# Editing a minibinder against a halobacterial nucleotidyltransferase domain-containing protein

The starting design was a helical minibinder of 70 residues, modelled against a nucleotidyltransferase domain-containing protein from Halobacteria.

Target sequence: MRLSETNLRRLRDLCLEHYREEESNIRSIILYGGAAKNFVGDEHEPGDFDLNVFFSDQASISSTHGRPEIIGEYDDLEVEVMRNRVPDGMSVRQYVEAQDSKRWRRIREEPIVCIYPGIKRETWE

Starting design: DDDDDEEESYYQQVLHQAWSVIKKLPGPEDFIEVVKSLADQGKITEKQLKRLIKVLLAAYEKELKKKKKQ

Modelled complex:
């Protein structure tokens, strides 16, 4: 399957519905992993949909420290979210660059696609 | 697994605490000591501390430029 912008908008909408009570505090939603690679041109079929959601510091929601949250399914694949709280006054890119784990180093080195507030390749917000 | 989660949680706490103090400083003079003081309370490595200083300083300088343009 080759992912389209229509697919990305549906993933965005699923994510926004899940976090609707905090929607005003969402700064961006980022697709990463196999699905992001598929969208930008790789022939890899995704096994799931991996999202990083970046919230403002004012959100009531906690950052993910372990396993991703499964927020639903799209096209019979799980949609998994890592939640992130971004300090007030810091950009999402700066926040990502501050992260120092194996997971984050890989994510920074691989394709990403911003899907909220707009669809843009290789952009954190 | 659990140790990695706890270490990541602590790292996030240091990042957030340091930024909350640093963004209010009138200049960068005490920046390193603030970050170091917060980090000494926990289990972050010298490599992590160096990364925090680098990224937080870059964020601080960008914030200063925005204030000066206003």
């Amino acid at each position: 399957m080759r992912l389209s912008e229509t697919n990305l908008r549906r993933l965005r909408d699923l994510c926004l519905e899940h976090y609707r009570e905090e929607e005003s505090n969402i700064r961006s939603i980022i697709l990463y992993g196999g699905a992001a690679k598929n969208f930008v041109g790789d022939e890899h079929e995704p096994g799931d949909f991996d999202l990083n959601v970046f919230f403002s510091d004012q959100a009531s929601i906690s950052s993910t420290h372990g396993r991703p949250e499964i927020i639903g399914e799209y096209d019979d694949l799980e949609v998994e979210v890592m939640r992130n709280r971004v300090p007030d006054g810091m950009s999402v890119r700066q926040y990502v660059e501050a992260q120092d784990s194996k997971r984050w180093r890989r994510i920074r080195e691989e394709p990403i696609v911003c899907i909220y507030p707009g669809i843009k390749r290789e952009t954190w917000e | 697994d659990d140790d990695d989660d706890e270490e990541e949680s602590y790292y996030q706490q240091v990042l957030h605490q340091a930024w909350s103090v640093i963004k209010k400083l009138p200049g960068p003079e005490d920046f390193i000591e603030v970050v170091k003081s917060l980090a000494d309370q926990g289990k972050i490595t010298e490599k992590q501390l160096k990364r925090l200083i680098k990224v937080l300083l870059a964020a601080y300088e960008k914030e200063l430029k925005k204030k000066k343009k206003q």

The binder sat on the target through its first and third helices. Helix 1 ran from target H65, in a loop, past the Y95 helix to the P87–M90 loop. Helix 3 lay against target E97, A98 and D100.

All structures here were computed, and so was every verdict on whether binding improved, declined or held steady. Each design was compared with its parent, the best design up to that point. Edited positions always belong to the binder.

## 1. E8M, H16N and E63D

In helix 1, E8 grazed target H65, Q99, S101 and W104, while H16 packed on target R85 and P87 and hydrogen-bonded to the R85 backbone. E63, in helix 3, brushed target G89. Predicted binding was weaker, with no reliable pose. The shorter asparagine may have missed the histidine's contacts, but the three edits could not be separated.

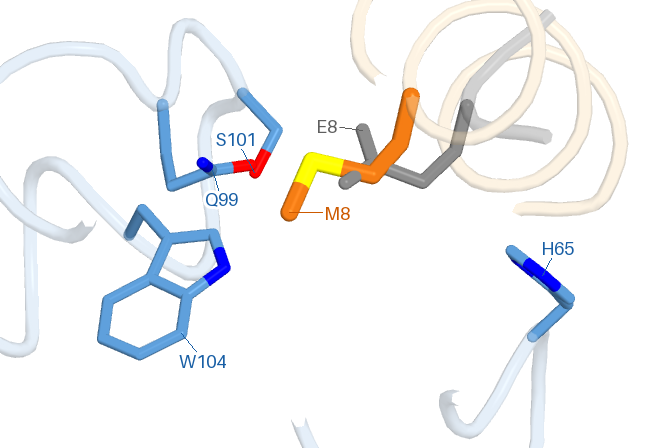
E8M near target H65, Q99, S101 and W104, with the old side chain gray, the new one orange and target residues blue. Throughout, dashed lines are the polar contacts of just the one model drawn; some don't hold up in repeat predictions, and the text doesn't count them.

## 2. E8Q and L15R

E8 made only glancing contacts, whereas L15, in helix 1, rested on target P87, M90 and Y95. This design was expected to be a much weaker binder, and its placement was uncertain. Putting a charge into that largely nonpolar patch was a plausible cause.

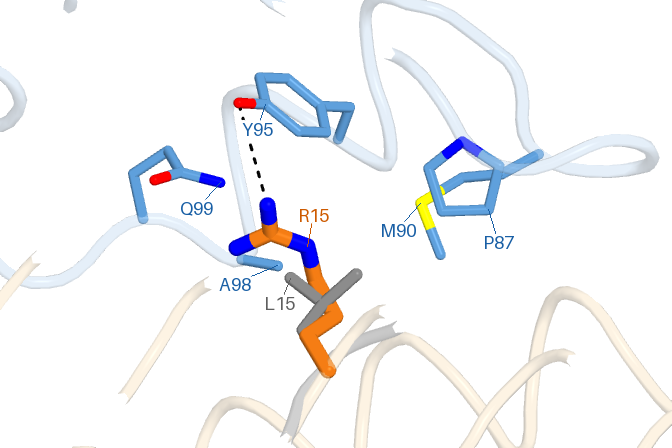
L15R beside target P87, M90, Y95 and A98.

## 3. E8D, R51L and L56M

Along with the lightly engaged E8, two helix 3 residues changed. R51 hydrogen-bonded to the backbone of target E97 and packed on A98 and D100, close to the like-charged R108. L56 skimmed target M90. The predicted effect was strongly negative, and no convincing complex emerged. Leucine could not supply arginine's hydrogen bond, which may have contributed.

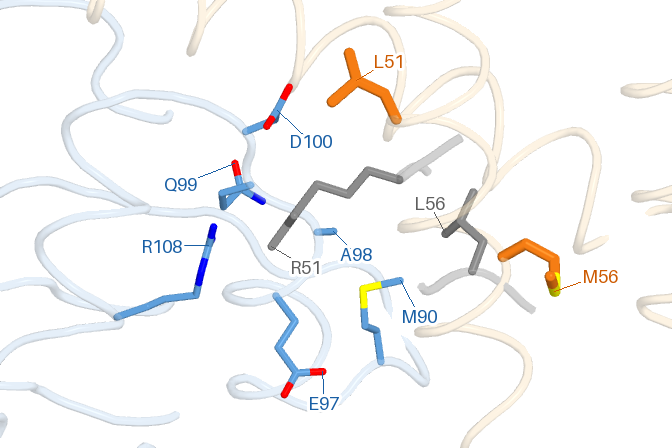
R51L and L56M laid onto the parent's pose, near target M90, E97, D100 and R108.

## 4. Q12N

Q12, in helix 1, packed on target H65 and hydrogen-bonded to Y95 and Q99. Shortening it by one methylene was predicted to be beneficial, and this design became the parent.

N12 kept the same partners. Binder E8 gained a salt bridge with target R103 and a hydrogen bond to W104, while binder K23 lost its salt bridge with target D88. The shorter amide perhaps let this end of the helix settle more favorably.

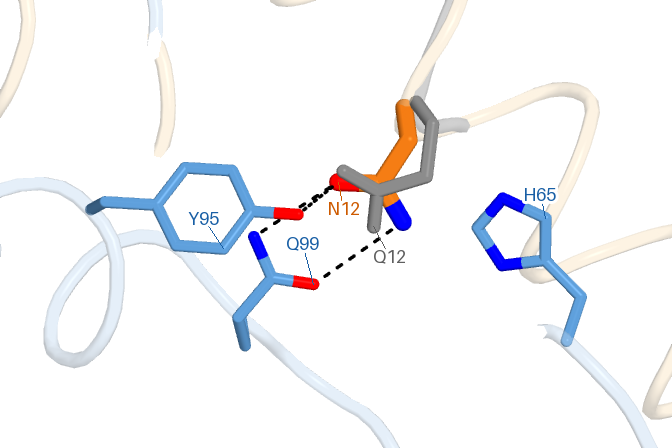
Q12N among target H65, Y95 and Q99.

## 5. L15M and R51I

In the new parent, L15 packed on target Y95 and A98, and R51 had a salt bridge with target D100 alongside its earlier contacts. The design was expected to be a weaker binder.

M15 touched only Y95. I51 still packed on A98 and D100 but made neither polar bond. Binder K47 picked up a salt bridge with D100, and binder N12 lost its bond to Y95. Poorer packing or the missing arginine could each explain the decline.

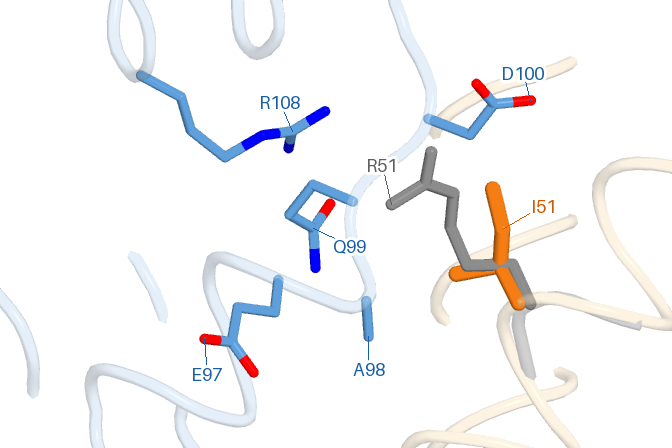
R51I near target E97, A98, D100 and R108.

## 6. W19F

W19, in helix 1, lay across target P87, G89 and M90 and hydrogen-bonded to the D88 backbone. With phenylalanine there, predicted binding was much weaker.

F19 retained P87 and M90 but lost G89 and the hydrogen bond. Binder N12 and V55 lost contacts with target Y95 and E97, respectively, while binder H16 and K47 gained ones with target D57 and D100. This single edit suggested that the loop needed the indole's broad face, its NH donor, or both.

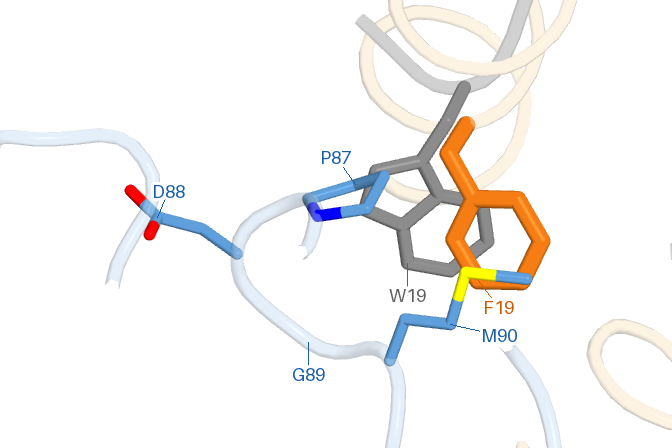
W19F against target P87, D88, G89 and M90.

## 7. E8M and K23H

E8 was bonded to target R103 and W104, and K23, in helix 1, only just reached target D88. The pair was predicted to be deleterious.

M8 packed on target D100 and S101 instead, H23 found no lasting partner, and binder N12 lost its bond to target Y95. Trading a carboxylate's polar bonds for nonpolar packing probably cost something, though K23H may have shared the blame.

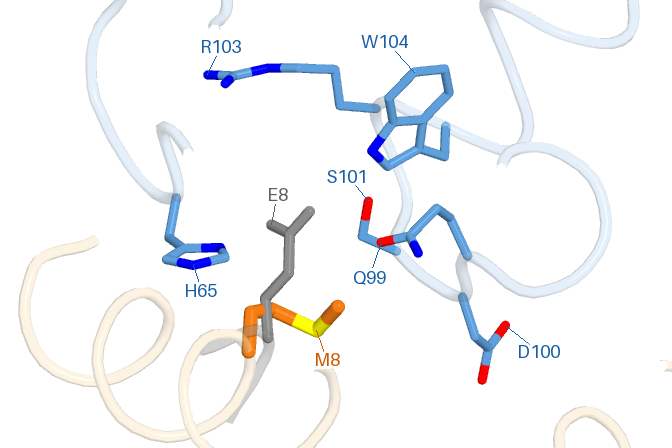
E8M near target D100, S101, R103 and W104.

## 8. E8D and N12L

E8 engaged target R103 and W104, while N12 touched target H65 and bonded to Y95 and Q99. Predicted binding was far weaker, and the binder could not be placed with confidence. Aspartate kept the charge with less reach, and leucine removed the amide, so both sets of polar contacts may have suffered.

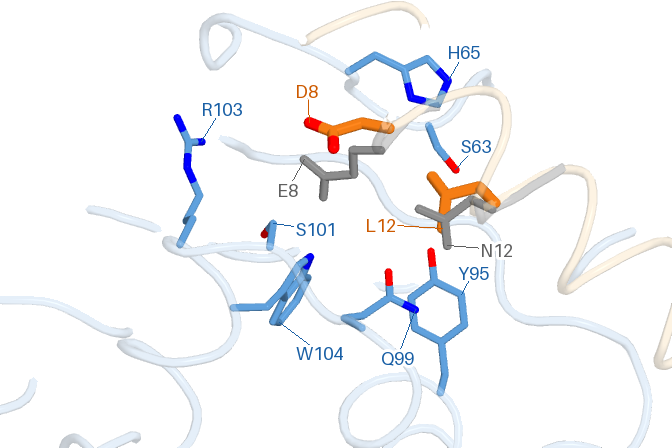
E8D and N12L near target H65, Y95, Q99, R103 and W104.

## 9. S9N, L15D and V55I

S9, in helix 1, touched target H65, and L15 sat on target Y95 and A98. V55, in helix 3, packed on target Q94, E97 and A98. The predicted effect was strongly negative, leaving no trustworthy pose. Burying aspartate in place of leucine was the likeliest problem, since charged groups are costly to strip of water.

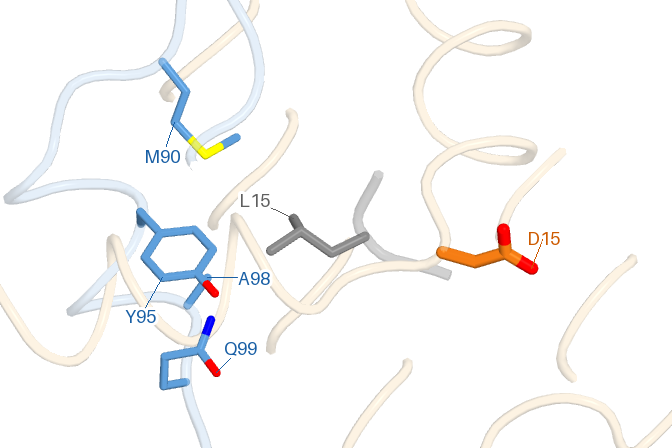
L15D laid onto the parent's pose, beside target M90, Y95 and A98.

## 10. D5L and L56M

D5, early in helix 1, packed on target H65 and G66, while L56 hardly met target M90. The design was expected to be a weaker binder.

L5 kept only G66. M56 packed on M90 and binder R51 on target E97, but binder N12 lost target H65 and binder L15 lost target A98. Loosening helix 1 may have outweighed the extra packing by helix 3.

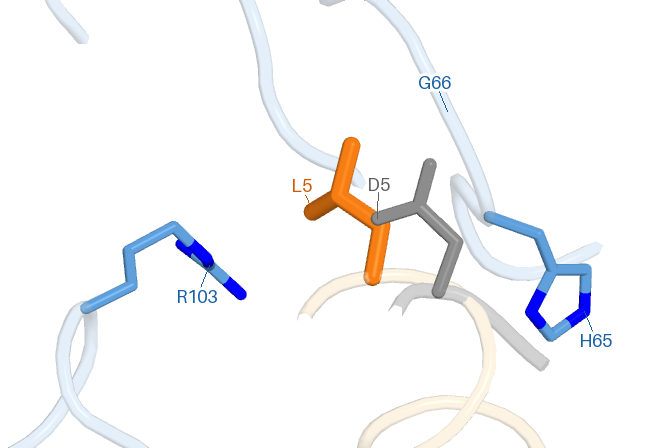
D5L near target H65, G66 and R103.

## 11. E8R and R51D

Both edits reversed a charge: E8 had paired with target R103, and R51 with target D100. Predicted binding was much weaker, with no dependable docking. Each new residue matched the charge of its former partner, so repulsion was a reasonable explanation.

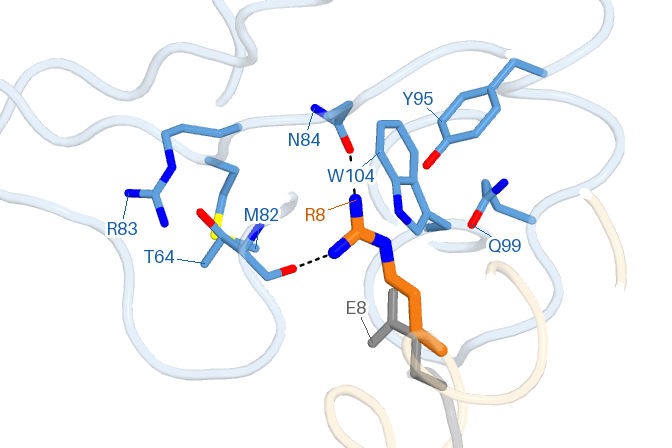
E8R with target T64, R83, Y95, Q99 and W104.

## 12. W19Y, R51Y and L56F

W19 covered the target's P87–M90 loop, R51 bonded to target E97 and D100, and L56 lay at the edge of target M90. Together, the edits were predicted to be highly deleterious, and the pose was unresolved. Tyrosine lacked both tryptophan's shape and arginine's charge, though no edit was isolated.

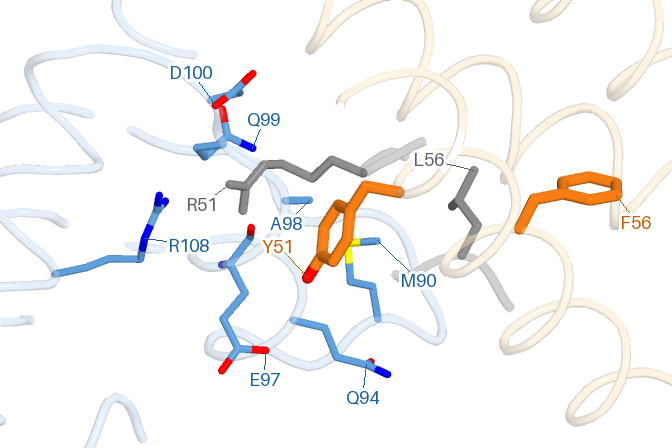
R51Y and L56F near target M90, Q94, E97 and D100.

## 13. Y11G, H16Y and E63R

Y11, in helix 1, packed on target A98 and bonded to its backbone. H16 held target R85 and P87, and E63 grazed target G89. This design was expected to be a far weaker binder and gave no credible pose. Glycine removed an entire side chain and tends to destabilize helices, while tyrosine may have crowded the histidine's site.

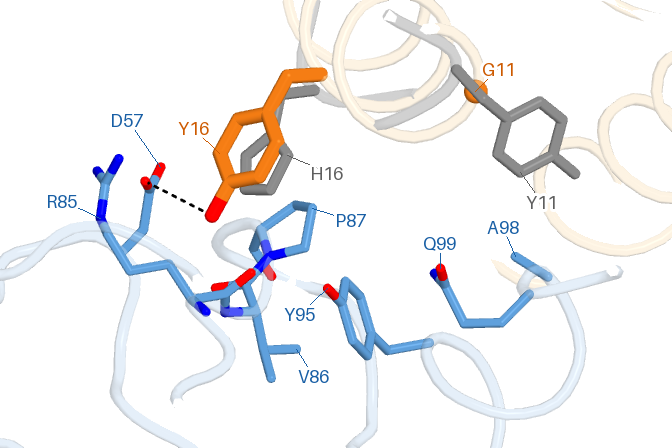
H16Y and Y11G near target R85, P87, Y95 and A98.

## 14. S9R

S9 packed on target H65. Arginine there was predicted to be neutral, so the parent stayed. R9 touched the same histidine and gained no partner, suggesting room for a long side chain without much reward.

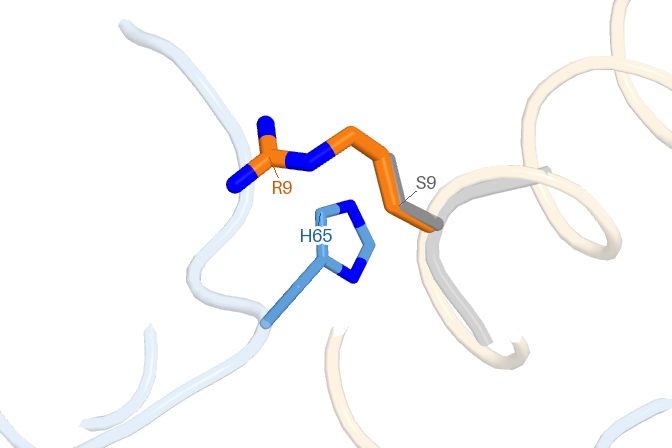
S9R beside target H65.

## 15. V55R and K62N

V55 rested on target Q94, E97 and A98, while K62, in helix 3, brushed target S91 and Q94. Predicted binding was about the same, and neither edit was kept.

R55 packed on E97 and A98 and bonded to the E97 backbone, but lost Q94, which N62 only grazed. Binder L15 exchanged target A98 for P87. The gains and losses apparently balanced.

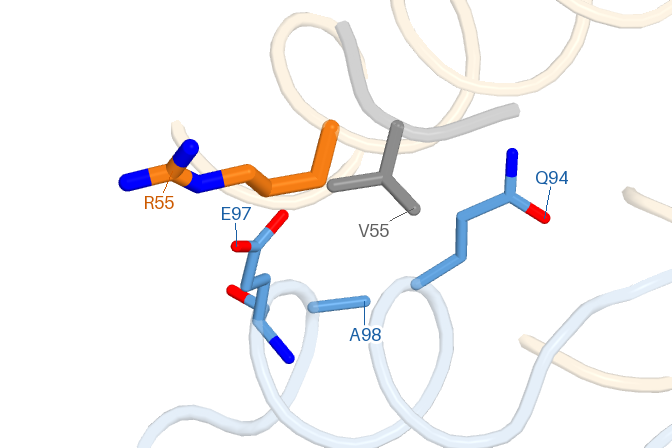
V55R against target Q94, E97 and A98.

## 16. D5E and S20A

D5 touched target H65 and G66, and S20, in helix 1, had no consistent target contact. The predicted effect was positive, making this the new parent.

E5 kept both contacts, A20 made none, and binder E8 now packed on target H65. Glutamate and alanine generally favor helices more than aspartate and serine, so a steadier helix 1 was one possible reason.

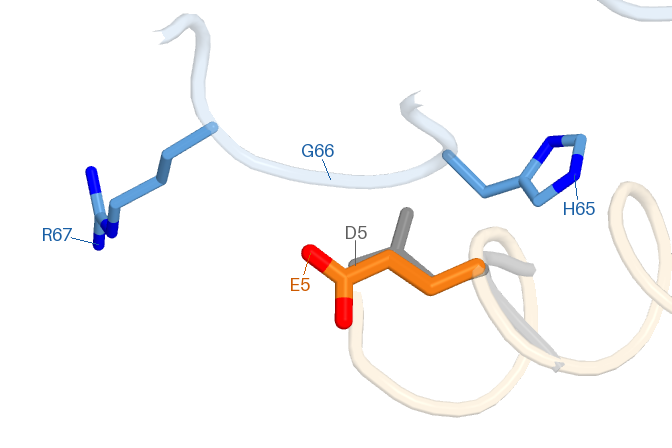
D5E near target H65, G66 and R67.

## 17. E8Y, L15S and K23H

E8 engaged target H65, R103 and W104, L15 packed on target Y95 and A98, and K23 skimmed target D88. Predicted binding was much weaker, and the model settled on no clear arrangement. Losing both the acid and the nonpolar bulk of leucine could account for that.

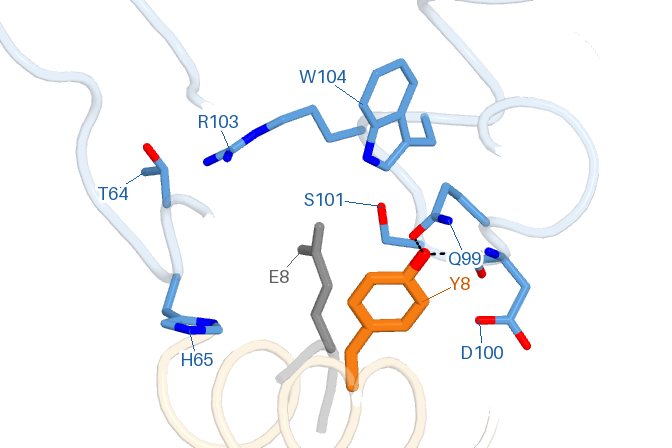
E8Y near target H65, Q99, R103 and W104.

## 18. S9R and K23R

S9 touched target H65, while K23 had only marginal contact with target D88. This design was expected to be a stronger binder and became the parent.

R9 packed on H65, and R23 hydrogen-bonded to the D88 backbone. Since S9R alone had been neutral in an earlier parent, K23R was the likelier contributor, its guanidinium perhaps reaching the loop more readily than lysine's amine.

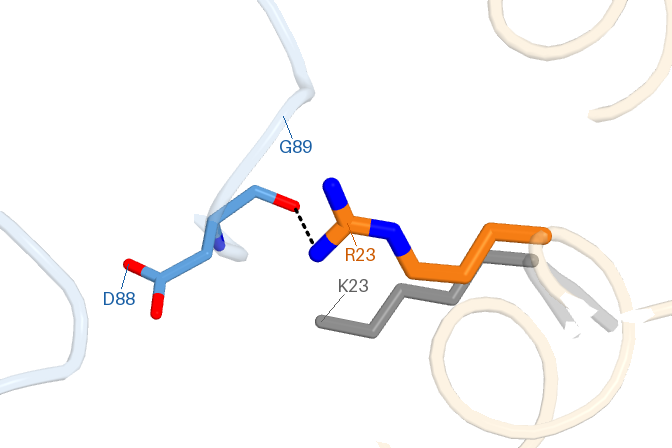
K23R beside target D88 and G89.

## 19. D1S, E7L and K47S

D1 at the N terminus, E7 in helix 1 and K47 in helix 3 all lacked persistent target contacts. Predicted binding was stronger, and all three edits were kept. The new residues had no steady partners either, so contacts did not explain the gain.

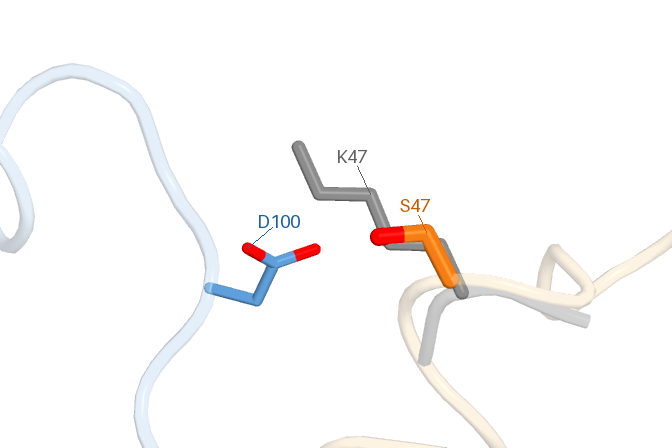
K47S near target D100.

## The best design and what the target favors

Design 19 was the best overall, carrying D1S, D5E, E7L, S9R, Q12N, S20A, K23R and K47S. Its predicted binding was far stronger than the starting design's, and its interface was modelled with confidence.

Final sequence: SDDDEELERYYNQVLHQAWAVIRKLPGPEDFIEVVKSLADQGKITESQLKRLIKVLLAAYEKELKKKKKQ

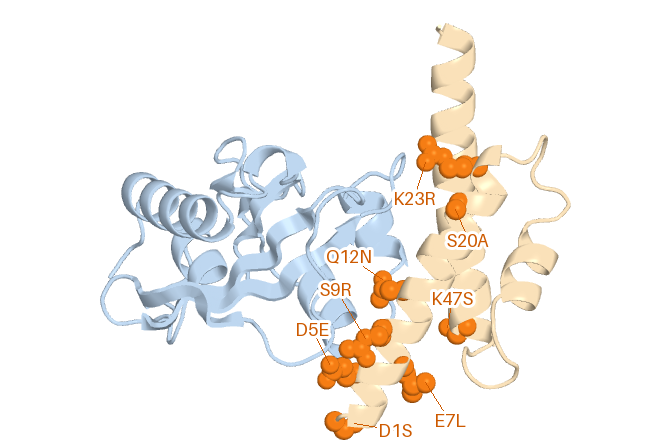
The final complex, with the target pale blue, the binder pale orange and side chains that differ from the start as orange spheres.

The predictions favored an interface carried mainly by binder helix 1. The clearest evidence came from single edits: tryptophan over phenylalanine at 19, covering target P87–M90 and bonding to the D88 backbone, and asparagine over glutamine at 12, bonding to target Y95 and Q99.

Combined edits gave less certain support for glutamate at 8 opposite target R103, leucine at 15 on target M90, Y95 and A98, and arginine at 51 bonding to target E97 and D100. They also favored keeping binder Y11 and H16, which bonded to the target backbone at A98 and R85, and placing arginine at 23 beside target D88. Binder position 5 suited an acid near target H65, while positions 9 and 55 appeared to tolerate arginine.

The changes to avoid, by these predictions, were a smaller ring at binder position 19, polar or charged residues at 15, loss of the amide at 12, and removal or reversal of the charges at 8 and 51.